# Side-chain swaps in a nanobody against a VapC toxin

The target is a type II toxin-antitoxin system VapC family toxin from Acetobacteraceae.

Target sequence: MTTHGFVLDASVAIKMVVAEPGSDAARRLRGLRLLAPDLIWAECGNILWKAVRRGILEAPQAELACATLLRLPFEVVPSAGLLPAALQRAVTLDHPAYDCLYLELAATLGLPLVTADRRLRLLASPGVQVIGLDDLT

Starting nanobody, numbered sequentially like the target: QVQLQESGGGLVQPGGSLRLSCIASGRTFSIFEMGWFRQVPGKERTFVSGIFWFGKASYYVNSVKGRFTISRDRAKNTVYLQMNSLKPEDTAVYYCAALLDGSRSYYWGQGTQVTVSS

Modelled complex:
């Protein structure tokens, strides 16, 4: 029997490949099924780009992190299939559709969403349990 | 390296309550997550509830939210499942599960039968 799964957002995925606060907890999730909408790749790319702009990473370090992310065993779900319900959720919650793709995937699968984003942790979203990364340890 | 022993199953009427216990022994300091699964004959085991052993979070399958509560007592190496408002559809063998750091598979207990019948 395989392990139980979690939906993870980009805030958690980045911590698996770039050393920063919360990385120890994030790496421990590797034994579980890791699920995300395909939006996660664009979001991770943007985070890495900003890290280079800010001098936190050199470009080769960001490229290595990207390659490492793509080797992680994520089960990735096409965002187009999630979008109609995610948009309804975004309008209802008055919250950006980007986050609602993750919330909608979690709701559809009946799995929790793990995030390091405080705004997402505080958002009351019907049918979804959101777990903060810092609550794992 | 971890052994798990469940107890607390039994026969109960619809609307009743049971409390399951699972005692862990062996390398318990390596436990990352404990949980409960259940199995109806002829079907795969399905997830019920999980708790991070050293963390603050617990989580549940939708069909048991509000009725079941998972908790743990690390001093006793025990995880509990309080099951309230039981329904006939909750009838199953309940298995305790442990995920150790670095593992990709669960350690399992032997199971305890829960039967909800009028």
């Amino acid at each position: 029997m395989t392990t139980h799964g979690f939906v993870l957002d980009a805030s958690v995925a980045i911590k698996m490949v770039v050393a920063e606060p919360g990385s120890d907890a994030a790496r421990r999730l590797r034994g579980l099924r890791l699920l995300a909408p395909d939006l996660i790749w664009a979001e991770c790319g943007n985070i890495l780009w900003k890290a280079v702009r800010r001098g936190i990473l050199e470009a080769p370090q960001a490229e290595l992190a990207c390659a490492t992310l793509l080797r992680l065993p994520f089960e990735v779900v096409p965002s187009a299939g999630l979008l109609p319900a995610a948009l309804q959720r975004a309008v209802t919650l008055d919250h950006p559709a980007y986050d609602c793709l993750y919330l909608e995937l979690a709701a559809t699968l009946g799995l929790p969403l793990v995030t390091a984003d405080r705004r997402l942790r505080l958002l009351a979203s019907p049918g979804v349990q959101v777990i903060g990364l810092d609550d794992l340890t | 390296q971890v052994q798990l022993q469940e107890s607390g199953g039994g026969l109960v009427q619809p609307g009743g309550s049971l409390r399951l216990s699972c005692i862990a022994s062996g390398r318990t300091f390596s436990i990352f997550e404990m949980g409960w699964f259940r199995q109806v004959p002829g079907k795969e085991r399905t997830f019920v509830s999980g708790i991070f052993w050293f963390g603050k979070a617990s989580y549940y399958v939708n069909s048991v939210k509000g009725r079941f509560t998972i908790s743990r007592d690390r001093a006793k190496n025990t995880v509990y499942l309080q099951m309230n408002s039981l329904k006939p559809e909750d009838t199953a063998v309940y298995y305790c599960a442990a995920l150790l750091d670095g593992s990709r598979s669960y350690y399992w207990g032997q199971g305890t039968q829960v039967t909800v019948s009028s």

All structures and effects on binding described here come from computation, not experiment.

## 1. R104K+S105D

In the presence of R104K+S105D, predicted binding appears diminished. Both CDR3 positions are peripheral: R104 grazes target T3, R30, G31 and P73, whereas lysine reaches only T3 and G31. Position 105 stays marginal, near the target's N-terminus. These faint contacts do not explain the decline, and the starting design remains the template.

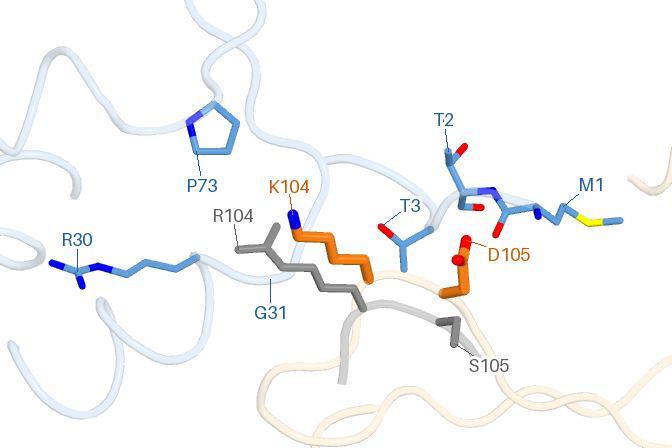
R104K+S105D near target T3, G31 and P73, with old side chains gray, new ones orange and target residues blue. In every panel, a dashed line is a polar contact in that particular model; only those that persist from model to model count as bonds in the text.

## 2. F32L+L99N

The predicted affinity class for F32L+L99N is improved. In CDR1, the smaller leucine leaves target R28 and L29 for target G31 and L32, while in CDR3, position 99 moves from target L32 to T3.

Binder F52 now reaches target L29 and L32, and binder F54 meets R28. This repacking may outweigh the loss of binder D101's salt bridge to R28 and binder A57's backbone hydrogen bond to D135. Neither swap can be credited alone, and both enter the template.

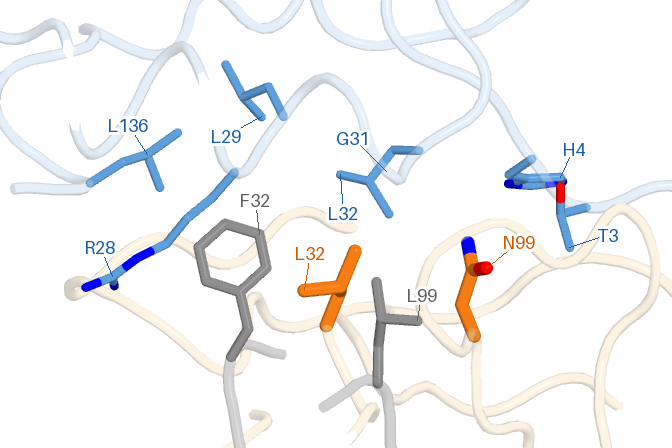
F32L+L99N beside target T3, R28, L29, G31 and L32.

## 3. A57I+G102A

The A57I+G102A mutant should bind far less avidly than the template, and it cannot be placed reliably. A57 in CDR2 lies near target I131, D135 and L136, while G102 in CDR3 forms a backbone hydrogen bond with target G31. Isoleucine may crowd the former site, or alanine may disfavor a backbone shape open to glycine.

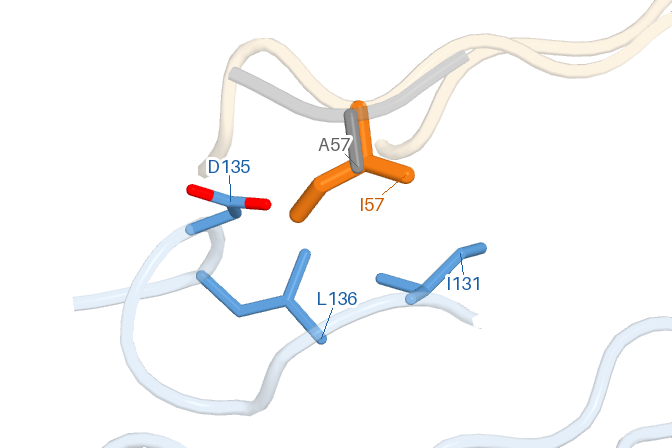
A57I overlaid on the template's pose, near target I131, D135 and L136.

## 4. E33R+A57S

Much weaker binding is computed for E33R+A57S, with no dependable binding geometry. E33 in CDR1 rests against target F6, where a long, positively charged arginine may be hard to accommodate. Serine also adds polarity near target I131 and L136, so either swap could be responsible.

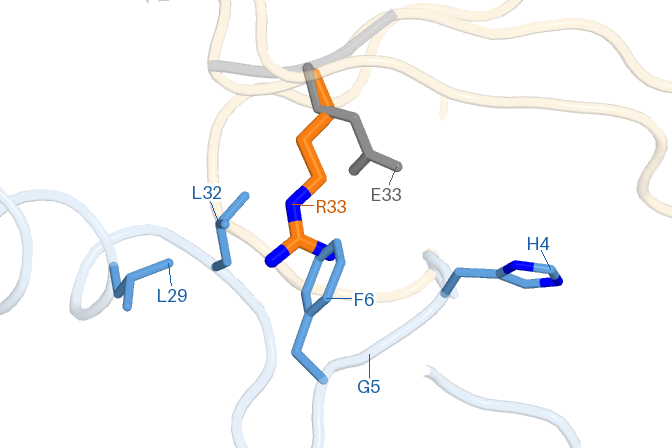
E33R overlaid on the template's pose, near target F6, L29 and L32.

## 5. E33T

With E33T, modelled binding appears enhanced. Threonine keeps the contact with target F6 and adds target L32, although binder F52 loses that leucine and binder F54 loses target L29. A compact, uncharged side chain plausibly suits this hydrophobic patch better than glutamate, whose charge is costly to bury. E33T joins the template.

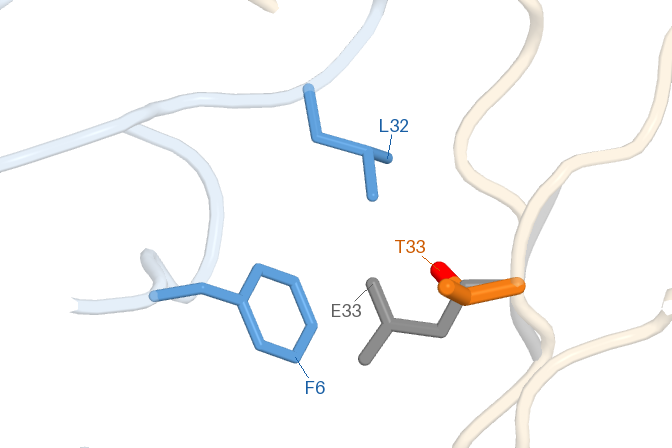
E33T against target F6 and L32.

## 6. F54G

The predicted affinity class for F54G is severely compromised. In CDR2, F54 lies against target R28 and L136, whereas glycine only brushes L136 and T137. Binder L32 shifts from target G31 toward R28, and binder T33 loses target L32. The ring therefore seems to supply packing that other new contacts cannot replace.

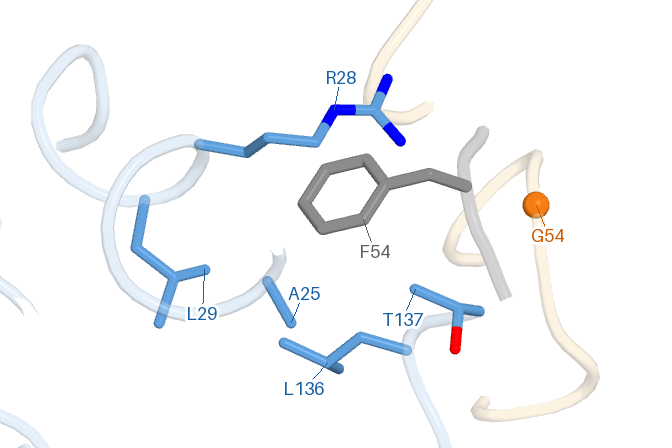
F54G beside target R28, L29, L136 and T137.

## 7. S103Y+Y106L

The S103Y+Y106L mutant is expected to bind far less avidly than the template, and its placement is uncertain. Within CDR3, S103 only skims target G31, but Y106 lies along target T3 and H4 and hydrogen-bonds to the H4 backbone. Losing that tyrosine is a plausible cause, though added bulk at 103 could contribute.

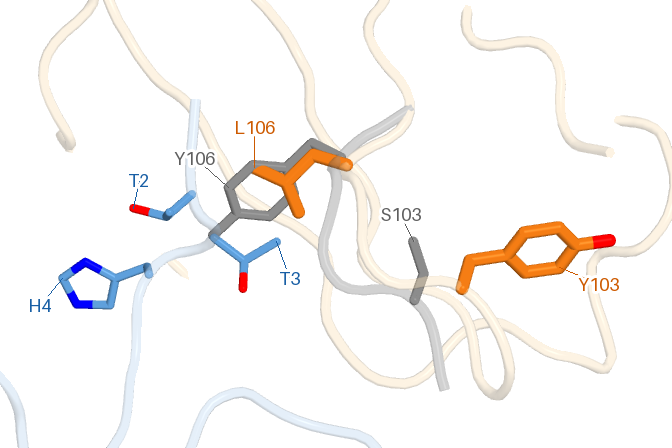
S103Y+Y106L overlaid on the template's pose, near target T2, T3 and H4.

## 8. L32P+F52Y

Computation gives much weaker binding for L32P+F52Y, without a trustworthy arrangement of the complex. Binder L32 contacts target G31 and L32, and F52 in CDR2 nestles among target F6, L29 and L136. Proline may distort CDR1, while tyrosine may force a hydroxyl into hydrophobic surroundings. Their effects cannot be separated.

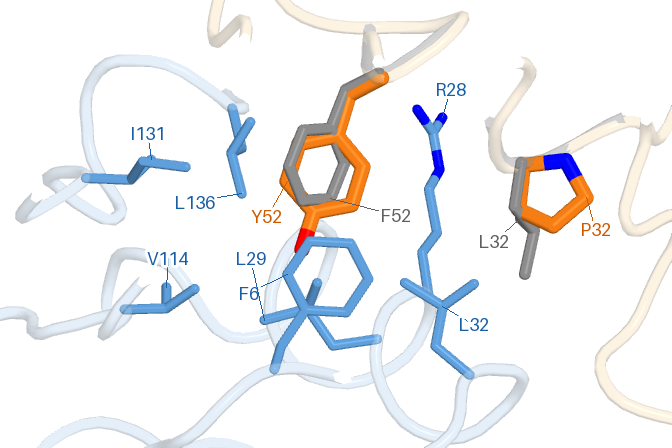
L32P+F52Y overlaid on the template's pose, near target F6, L29, L32 and L136.

## 9. K56L+R104M

In the presence of K56L+R104M, predicted binding appears greatly diminished, and no reliable complex emerges. K56 in CDR2 forms a backbone hydrogen bond with target D135, which leucine could in principle retain, and R104 now leans on target P73. Both swaps remove a positive charge, but the contacts alone do not explain so large a decline.

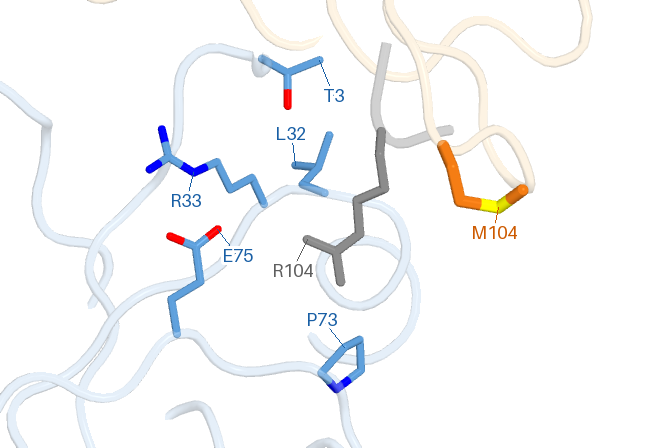
R104M overlaid on the template's pose, near target T3, R33 and P73.

## 10. F54G+D101E

For F54G+D101E, the predicted affinity class is severely compromised. In CDR3, D101 only grazes target G31, whereas the longer glutamate forms a salt bridge with target R28. However, position 54 again loses its packing against R28 and L136, the nanobody shifts, and binder L32 and T33 lose contacts. The salt bridge apparently cannot compensate for the missing ring.

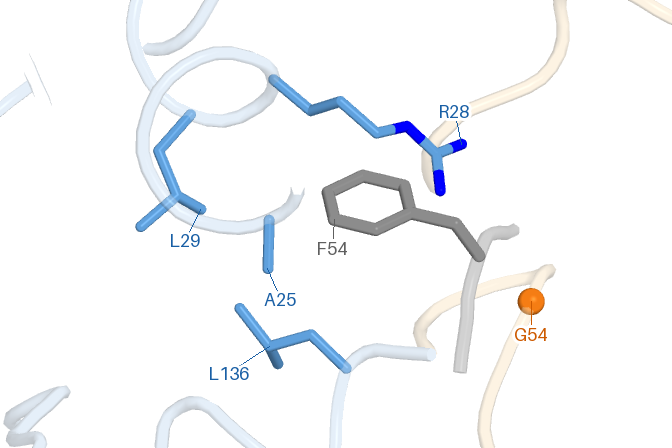
F54G beside target A25, R28, L29 and L136.

## 11. Y106L

The Y106L mutant should bind far less avidly than the template, and it lacks a dependable pose. This swap is thus damaging even without S103Y. Leucine has neither the flat ring nor the hydroxyl of tyrosine, so it probably cannot reproduce the packing and hydrogen bonding at target T3 and H4.

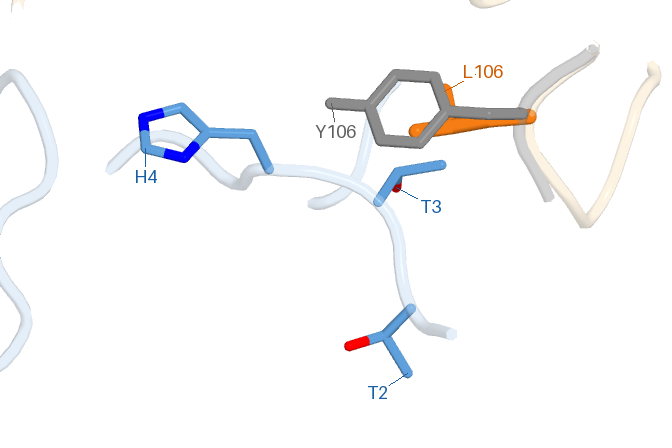
Y106L overlaid on the template's pose, near target T2, T3 and H4.

## 12. R104V

Weaker binding is computed for R104V. Valine gives up the contact with target P73 and only brushes T3, while binder Y106 loses its packing against target H4. Since the mutants carrying lysine or methionine also fare worse, albeit with second swaps, arginine's particular reach and shape may matter more than charge alone.

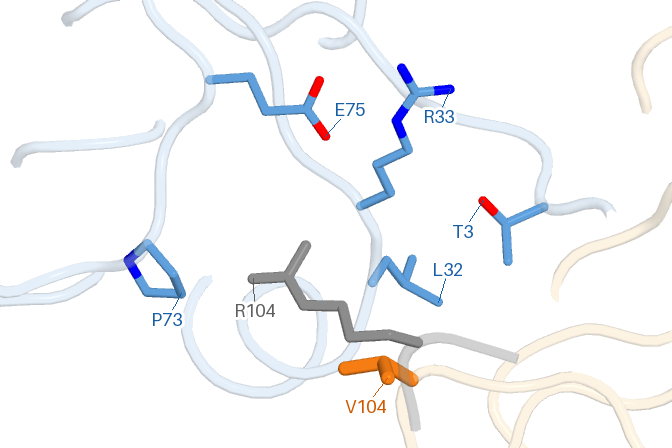
R104V near target T3, R33 and P73.

## 13. G55R+D101S

With G55R+D101S, modelled binding appears greatly diminished, and the nanobody's position is unresolved. G55 in CDR2 barely approaches target D135 and L136, and D101 is similarly marginal at target G31. These contacts explain little, although replacing glycine could strain the turn beside binder F54.

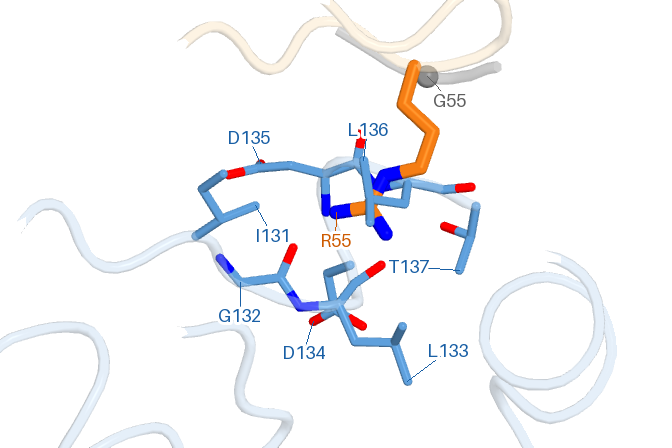
G55R overlaid on the template's pose, near target D134, D135 and L136.

## 14. F54L+Y59V

The predicted affinity class for F54L+Y59V is severely compromised, with no credible placement. Two CDR2 rings disappear together: F54 from target R28 and L136, and Y59 from target H4, F6 and P112. The smaller aliphatic replacements probably cover these surfaces poorly, though their separate contributions are unknown.

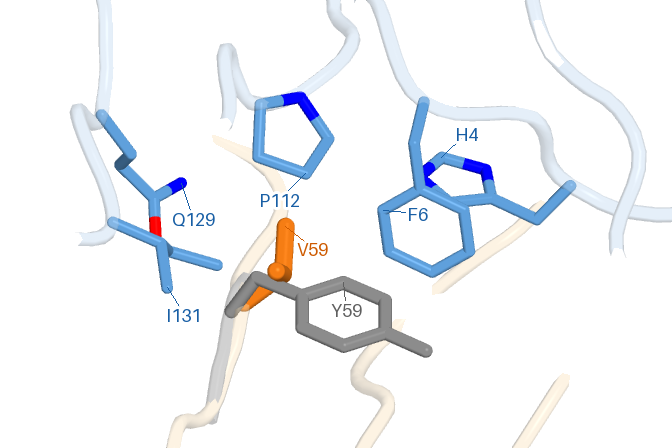
Y59V overlaid on the template's pose, near target H4, F6 and P112.

## 15. Y59M

The Y59M mutant is expected to bind far less avidly than the template. Methionine keeps target F6 and P112 and reaches I131, but loses H4. Hydrophobicity alone therefore seems insufficient here, and a rigid aromatic ring may be needed to span the histidine and its neighbors.

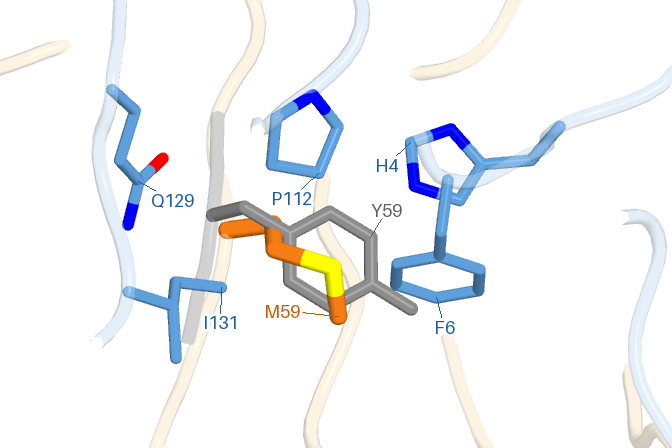
Y59M among target H4, F6, P112 and I131.

## 16. F54N+N99F

Computation gives much weaker binding for F54N+N99F, and the complex is poorly defined. Asparagine replaces the ring at target R28 and L136 with a small polar group, while phenylalanine may crowd the site N99 occupies between target T3 and L32. Since every mutant lacking F54 fares poorly, N99F cannot be judged separately.

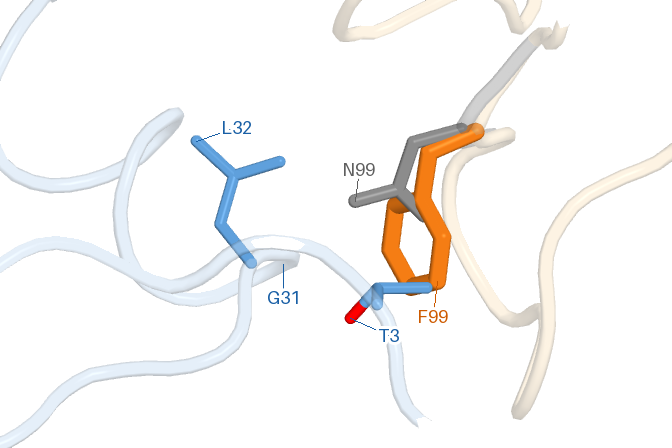
N99F overlaid on the template's pose, near target T3, G31 and L32.

## What the predictions favor

The best design carries F32L+E33T+L99N. It has a confidently modelled interface and is predicted to bind far better than the starting nanobody.

Final sequence: QVQLQESGGGLVQPGGSLRLSCIASGRTFSILTMGWFRQVPGKERTFVSGIFWFGKASYYVNSVKGRFTISRDRAKNTVYLQMNSLKPEDTAVYYCAANLDGSRSYYWGQGTQVTVSS

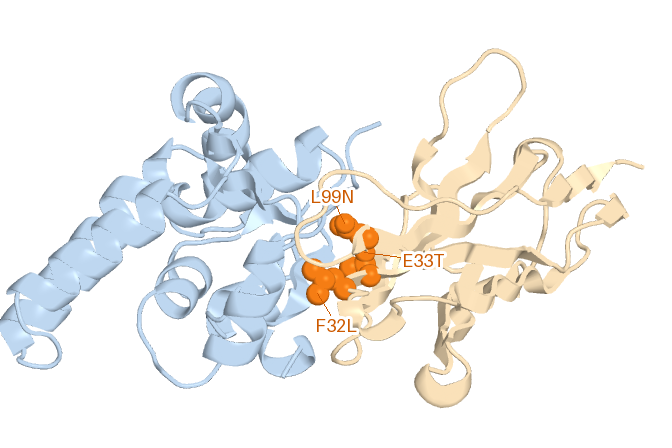
The final complex, with the target pale blue, the binder pale orange and side chains that differ from the start as orange spheres.

The predictions favor a compact, uncharged residue at binder position 33, against target F6 and L32, with leucine at 32 and asparagine at 99 supported as a pair. They favor aromatic side chains around these: F54 against target R28 and L136, Y59 across H4, F6 and P112, and Y106 along T3 and H4. Binder F52 covers the hydrophobic patch of target F6, L29 and L136, although it is never varied alone.

At the edges, arginine is preferred at binder position 104, near target P73. Binder K56 and G102 provide backbone hydrogen bonds, and framework residues F37, R45, F47 and W108 meet the target's N-terminus.

The changes to avoid are removing the rings at 54, 59 or 106, placing charge at 33, and giving up packing for a salt bridge to target R28. More tentatively, since the evidence comes from paired swaps, the predictions also favor leaving binder G55, A57 and G102 unchanged.